# Side-chain changes in a nanobody designed against a YolD-like family protein

The target was a YolD-like family protein from Hymenobacteraceae.

Target sequence: METSHLHPHLVDKEDIPQLKFAHEDVLTDKIEKVKRLHDLKWAAHLGNEYHGKVNILFQTETGDVKRVETTIWAYDQDFVTLKSGTVMPVRCIISIEHI

Starting nanobody, numbered sequentially along the chain: QVQLQESGGGLVQAGGSLRLSCAASGYTISDDNDGWYRQAPGKEREFVAAIESSGDTRYADSVKGRFTISRDNAKNTVYLQMNSLKPEDTAVYYCAAGLSLYPPRQYWGQGTQVTVSS

Folding the sequences together gives this model.
Amino acid sequence: METSHLHPHLVDKEDIPQLKFAHEDVLTDKIEKVKRLHDLKWAAHLGNEYHGKVNILFQTETGDVKRVETTIWAYDQDFVTLKSGTVMPVRCIISIEHI
Amino acid sequence: QVQLQESGGGLVQAGGSLRLSCAASGYTISDDNDGWYRQAPGKEREFVAAIESSGDTRYADSVKGRFTISRDNAKNTVYLQMNSLKPEDTAVYYCAAGLSLYPPRQYWGQGTQVTVSS
Repeated sequence: METSHLHPHLVDKEDIPQLKFAHEDVLTDKIEKVKRLHDLKWAAHLGNEYHGKVNILFQTETGDVKRVETTIWAYDQDFVTLKSGTVMPVRCIISIEHI
Repeated sequence: QVQLQESGGGLVQAGGSLRLSCAASGYTISDDNDGWYRQAPGKEREFVAAIESSGDTRYADSVKGRFTISRDNAKNTVYLQMNSLKPEDTAVYYCAAGLSLYPPRQYWGQGTQVTVSS
């Protein structure tokens, strides 16, 4: 069965509002949660000062892992706002990577 | 401390209009990007409109041509004029600020209910 070749699917940022996200925080380790918020801080700074994009790895409610390339506008402990205006819950975010 | 207070929500018939206000304290709205978001029961919070420090505006496709965001720097207040309201616009509307602050943490108001009856 060929389903074993699952790769994080790159999602257009315009499709994000159609998605449903993980209901519980995808990270369980407190140190990883702190790092995620720290990474959101530098990513939002990058987006606001330099219009730089990041790669956000996130999990849907069905457990699928996906990626989106976008500029982060702002964040708080509960939500990330993307440059498109869309919000994502922080709980669904696995990692943020510089592109 | 940054505080945002929404007002102007209410019950209105479809096709009607409402004007929402978001009064800010603890920062100056002209120095930042501000926005309006909404959340209906059982749904995720969604973008409605934003106004940048430059004055440039942006709208969700579902509200373009019907909603207008503006601000009054003298009153430190952001507005959302909502015309041609539809039942689908029923939601709690939230003001958001700090979209470009350093550190770029966003702040939310407590929300104001808009209910559009058919």

All structures and outcomes described here came from computationally modelled interfaces, and none was measured.

## Q106P

The predicted outcome of Q106P for engagement of the target was a loss relative to the starting design, which served as the first baseline. Gln106, in the binder's CDR3, had lain against target Ala74, Tyr75 and Asp76. It formed a main-chain hydrogen bond with Tyr75, a strand residue, and also hydrogen-bonded to Thr81 and the backbone of Phe79. The mutant could not be placed reliably on the target. Proline lacks both a backbone NH and a polar side chain, so it probably could not sustain this network.

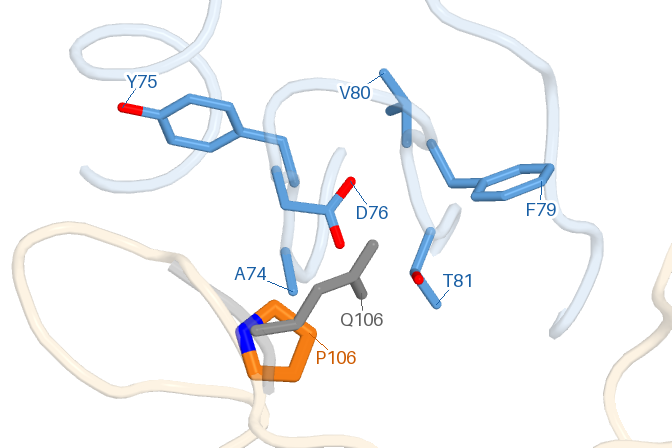
Q106P beside target Tyr75, Phe79 and Thr81, with the old side chain in gray, the new one in orange and target residues in blue. Each close-up shows one of several predicted models, with close polar atoms joined by dashes; the text counts only contacts that most of the models share.

## Q106V

Our model suggested that Q106V hindered recognition of the target, and it found no dependable binding geometry. Valine keeps the backbone NH needed for strand pairing, but it is short and branches next to the main chain. It may have given up glutamine's hydrogen bonds to target Phe79 and Thr81 without reaching far enough to replace them with packing.

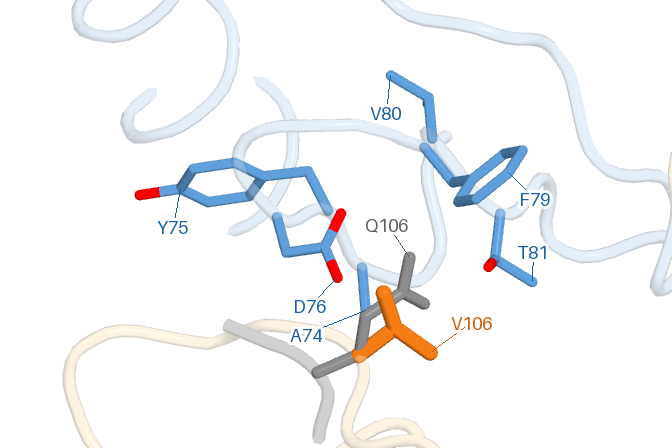
Q106V with target Ala74, Tyr75, Phe79 and Thr81.

## L99N, P104N and R105K

Versus the baseline, the mutant carrying L99N, P104N and R105K was predicted to be the weaker binder. In the starting CDR3, Leu99 had rested on target Trp73 and Ala74, and Pro104 on the helix at Ala44 and His45. Arg105 had lain against Tyr75 and hydrogen-bonded to Gln77. The mutant's position on the target was uncertain. Replacing nonpolar side chains with asparagine plausibly weakened the packing, although no single change could be blamed.

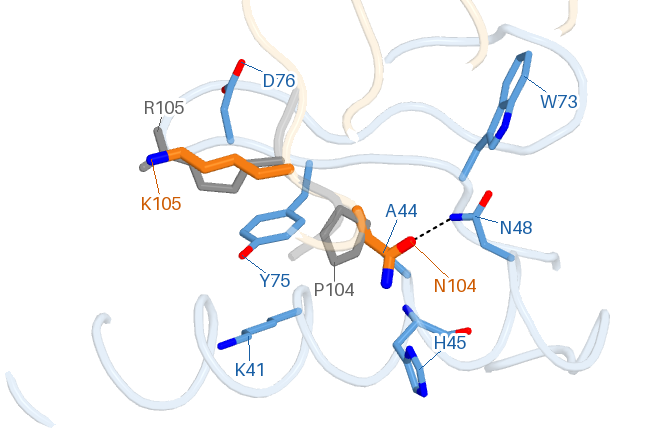
P104N and R105K with target Ala44, His45, Tyr75 and Asp76.

## G98F, S100V and Q106L

Modelling suggested that, upon G98F, S100V and Q106L, the binder gained affinity for the target. In CDR3, Gly98 had only grazed target Ala74, whereas Phe98 lay against Trp73, Ala74 and Thr81. Leu106 gave up glutamine's side-chain hydrogen bonds but kept the main-chain bond to Tyr75 and packed against Ala74, Tyr75, Phe79 and Thr81. Val100, like the serine before it, remained peripheral, brushing Asn48 and now also Glu49. Elsewhere, the binder's Arg58 lost its contacts with target Ser84.

Phe98 and Leu106 together covered a largely nonpolar face of the target's strands, and shielding that face from water is a likely source of the gain, though their contributions were not separated. This mutant became the baseline.

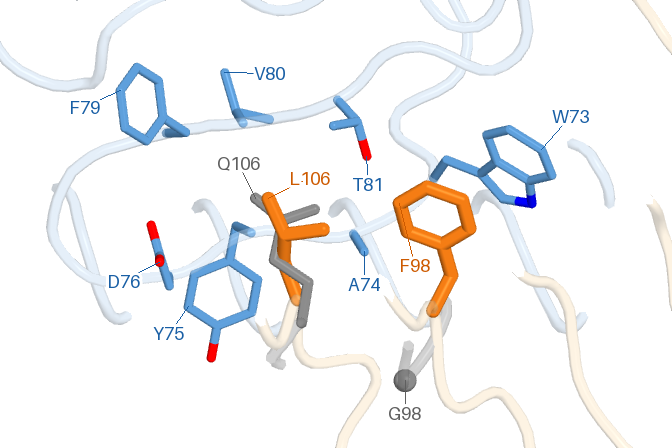
Q106L and G98F with target Trp73, Ala74, Tyr75, Phe79 and Thr81.

## R105K and L106Y

The computed outcome of R105K with L106Y for engagement of the target was a large loss, and no trustworthy complex emerged. Arg105 now made only glancing contact with target Ala74 and Tyr75, while Leu106 was closely packed against the strands. A rigid tyrosine ring may have been too bulky for the leucine's place, but an effect of the lysine could not be excluded.

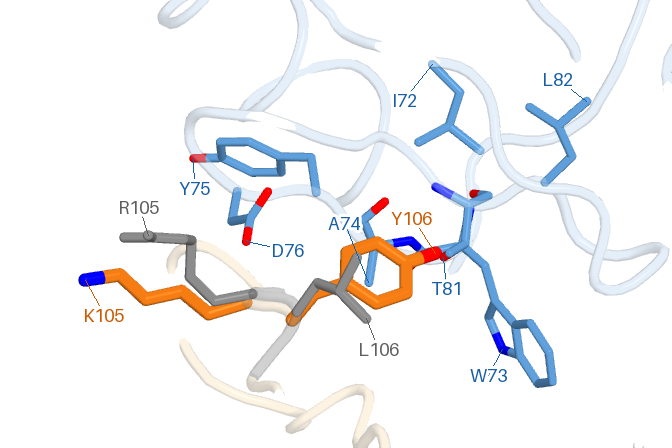
L106Y and R105K, laid onto the baseline's pose, with target Trp73, Ala74, Tyr75 and Thr81.

## N33D, R58P and R105S

Our model suggested that N33D, R58P and R105S together severely hindered recognition of the target. Asn33 in CDR1 had just skimmed target Trp73, Arg58 in CDR2 had hydrogen-bonded to the backbone of Lys83, and Arg105 had been marginal. The mutant had no well-defined placement, and these modest contacts hardly explained so large a loss. Proline might have distorted the binder's backbone, or the shift toward negative charge might have been unfavorable.

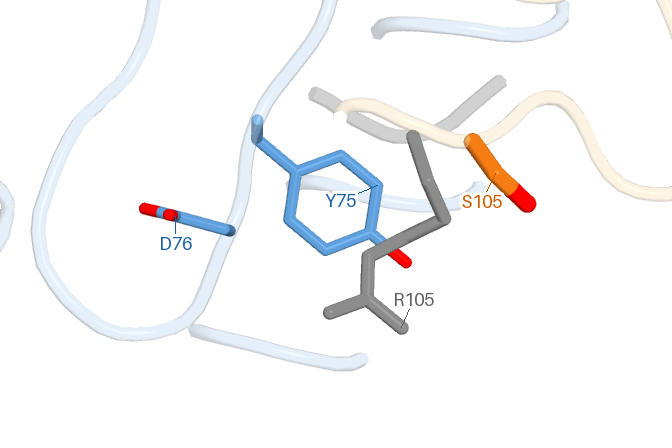
R105S, laid onto the baseline's pose, with target Tyr75 and Asp76.

## L106M

Versus the baseline, the L106M mutant was predicted to bind more weakly, and its orientation remained unresolved. Methionine is hydrophobic and similar to leucine in volume, but it is unbranched and more flexible. The result suggested that hydrophobicity alone was insufficient, and that leucine's shape better matched target Ala74, Tyr75, Phe79 and Thr81.

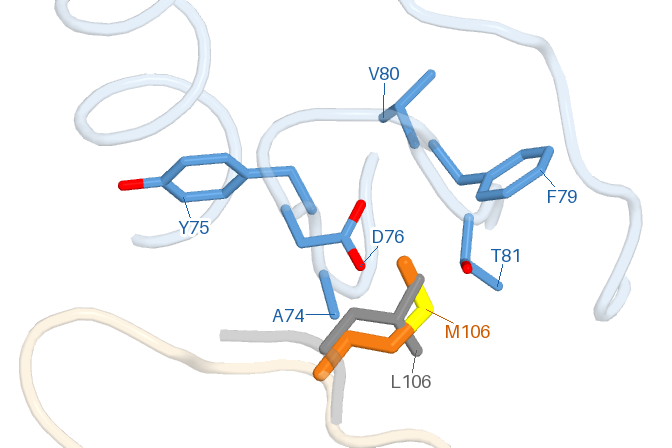
L106M with target Ala74, Tyr75, Phe79 and Thr81.

## P104L and L106A

Modelling suggested that, upon P104L and L106A, the binder lost affinity for the target. Pro104 had sat against the target helix and Leu106 against the strands, and the mutant yielded no credible arrangement. Trimming leucine to a methyl group probably removed much of the packing around target Phe79 and Thr81. The effect of leucine at position 104 could not be judged separately.

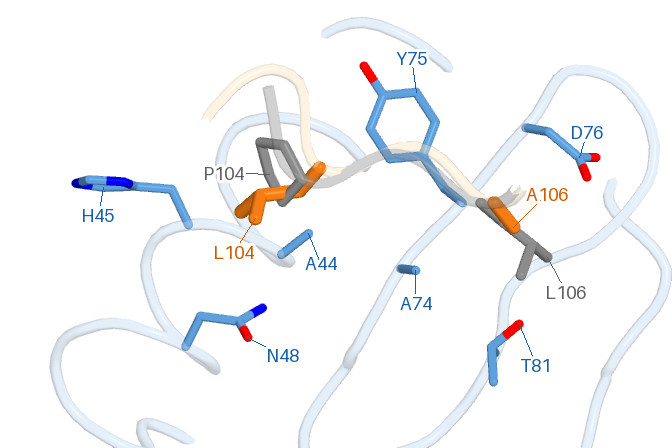
P104L and L106A with target Ala44, His45, Tyr75 and Thr81.

## L106E

The predicted outcome of L106E for engagement of the target was a large loss, with no reliable model of the complex. Glutamate would bring a negative charge onto the mostly nonpolar surface that leucine had covered, close to target Asp76. Since neutral, similarly shaped glutamine had been accommodated here in the starting design, the cost of burying that charge was a likely cause.

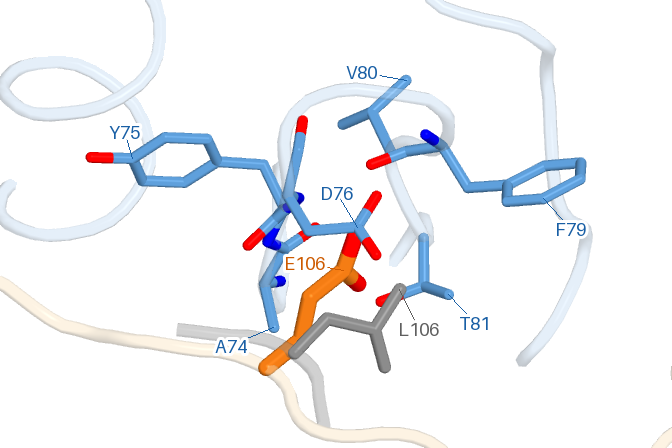
L106E, laid onto the baseline's pose, with target Tyr75, Asp76, Phe79 and Thr81.

## A50R

Our model suggested that A50R hindered recognition of the target. Ala50, in the binder's CDR2, had presented its methyl group to target Trp73, and the mutant could not be positioned with any certainty. Arginine can stack on tryptophan, but here there was probably too little room for a long, charged side chain.

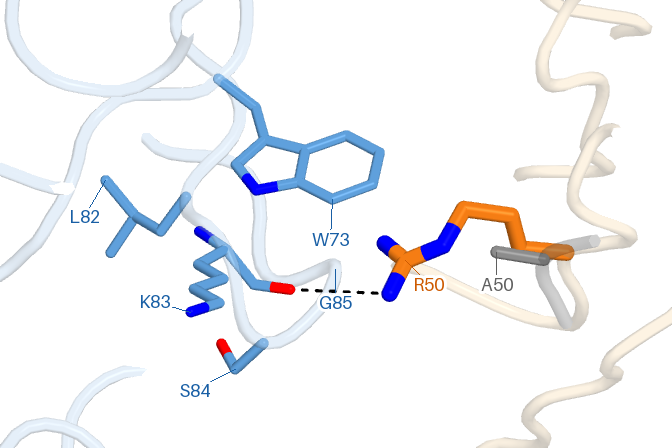
A50R with target Trp73, Lys83, Ser84 and Gly85.

## N33Q

Versus the baseline, the N33Q mutant was expected to be a much weaker binder, and it produced no convincing complex. The change added only a methylene group to a residue that had scarcely reached target Trp73, so the contacts did not account for the result. Asn33 may instead have helped to shape the binder's own loops.

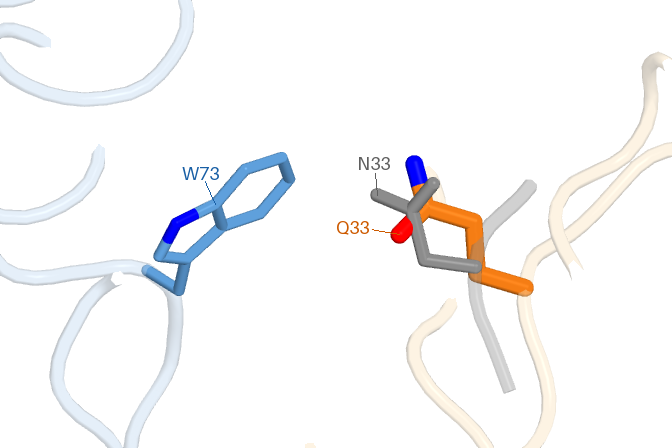
N33Q with target Trp73.

## P104T

Modelling suggested that, upon P104T, the binder roughly retained its affinity for the target. Pro104 had contacted target Ala44 and His45, whereas Thr104 kept Ala44 and exchanged His45 for Ala74. One small side chain apparently served about as well as the other, implying that the proline ring was not essential. The baseline was left unchanged.

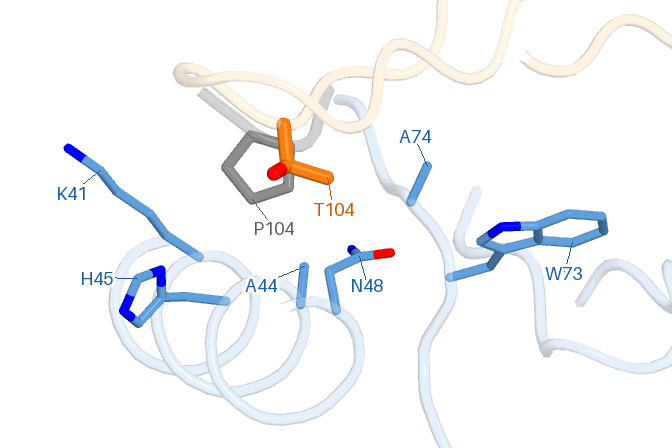
P104T with target Ala44, His45 and Ala74.

## P104Y

The computed outcome of P104Y for engagement of the target was an improvement. Tyr104 preserved proline's contacts with target Ala44 and His45, extended along the helix to Asn48 and Glu49, and hydrogen-bonded to Glu49. It also formed a main-chain hydrogen bond with Tyr75, while the neighboring binder residue Arg105 settled against Asp76.

Threonine had also freed the backbone NH without a predicted benefit, so tyrosine's advantage probably depended on its reach, with a broad ring to cover the helix and a hydroxyl suited to a carboxylate. The change was carried into the baseline.

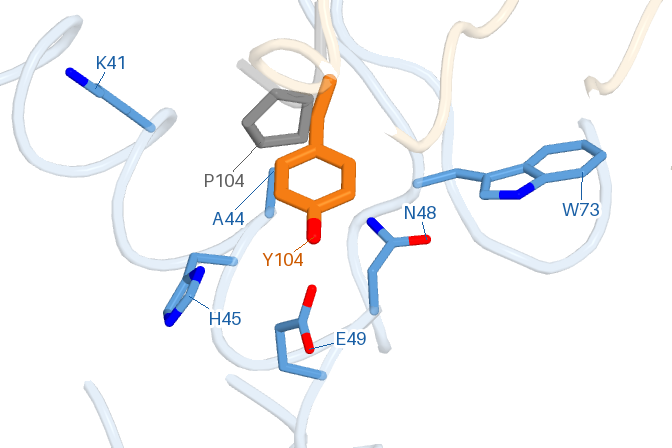
P104Y with target Ala44, His45, Asn48 and Glu49.

## V100S

Our model suggested that V100S, which restored the starting residue, enhanced recognition of the target. Neither valine nor serine held a persistent contact in this background, so the interface offered no direct explanation. Serine may simply have suited an exposed loop position better. The reversion was kept, and it hinted that the earlier gain had come from Phe98, Leu106 or both.

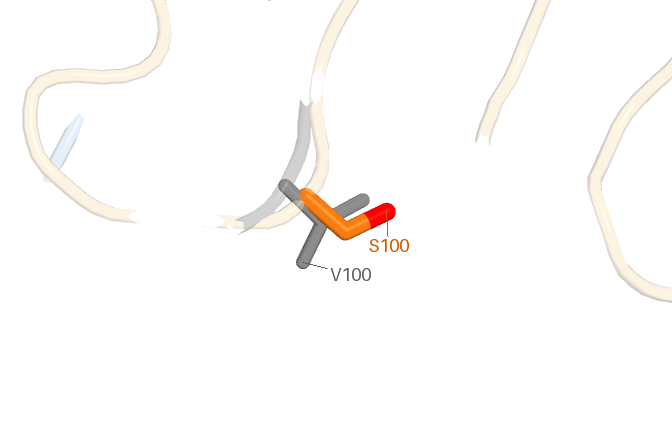
V100S, with no target residue near enough to be drawn.

## A50V and P103N

Versus the baseline, the mutant carrying A50V and P103N was predicted to be the stronger binder. Val50 lay against target Trp73 as alanine had, offering more nonpolar surface without arginine's length or charge. In CDR3, Asn103 kept proline's contact with target Lys41 and added a hydrogen bond to His45. Meanwhile, binder Asn33 lost contact with Trp73, and binder Tyr102 with Lys41. Closer packing, the new hydrogen bond or both could have outweighed these losses, and the pair was retained.

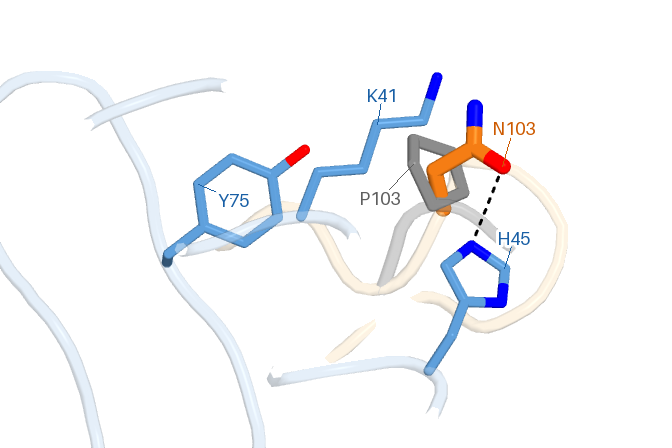
P103N with target Lys41, His45 and Tyr75.

## R58H

Modelling suggested that, upon R58H, the binder gained affinity for the target. Arg58 had hydrogen-bonded to the backbone of target Lys83, whereas His58 rested against the loop residue Ser84. Binder Glu44 also lost contact with target Phe21, and Arg105 with Tyr75. The contacts alone did not explain the gain, although a compact, mostly neutral ring may have suited a site near a lysine better than a flexible cation did. This mutant became the baseline.

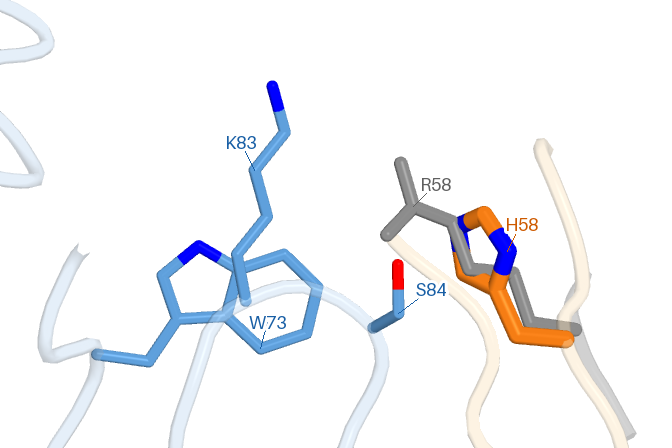
R58H with target Trp73, Lys83 and Ser84.

## The resulting design

The best design carried A50V, R58H, G98F, P103N, P104Y and Q106L. It was predicted to bind far better than the starting nanobody, and its interface was modelled with confidence.

Final sequence: QVQLQESGGGLVQAGGSLRLSCAASGYTISDDNDGWYRQAPGKEREFVAVIESSGDTHYADSVKGRFTISRDNAKNTVYLQMNSLKPEDTAVYYCAAFLSLYNYRLYWGQGTQVTVSS

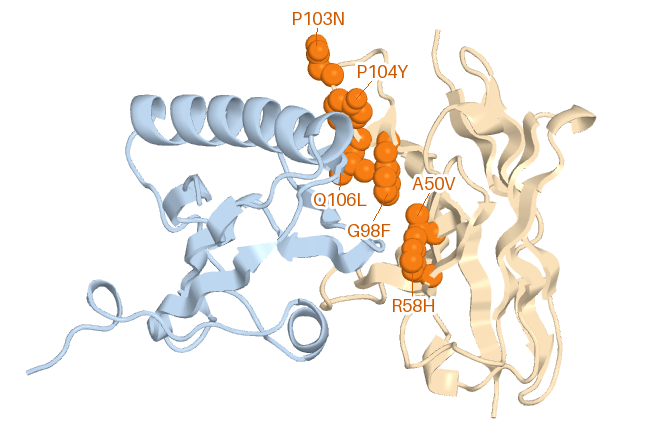
The whole final complex, with the target in pale blue, the binder in pale orange and side chains that differ from the start as orange spheres.

## What the target wants from a binder

The predictions favored nonpolar coverage of the target's strands around Trp73, Ala74, Tyr75, Phe79 and Thr81. The binder supplied this through an aromatic residue at 98, leucine at 106 and a small hydrophobic residue at 50, with main-chain hydrogen bonds from positions 104 and 106 to Tyr75. Along the helix, side chains that could both pack and hydrogen-bond were favored, with Tyr104 reaching Glu49 and Asn103 reaching His45. Histidine at 58 and serine at 100 were preferred for less evident reasons.

The binder's framework also carried part of the modelled interface, although it was never varied. Tyr37 and Phe47 lay against the target strand around Gly85, Arg45 and Trp108 met Phe79, Trp108 hydrogen-bonded to Asp76, and Glu44 formed a salt bridge with Arg91.

The predictions argued against proline, valine, methionine and especially glutamate at binder position 106, as well as arginine at 50 and glutamine at 33. Alanine and tyrosine at 106 were also suspect, though each was tested only alongside another change.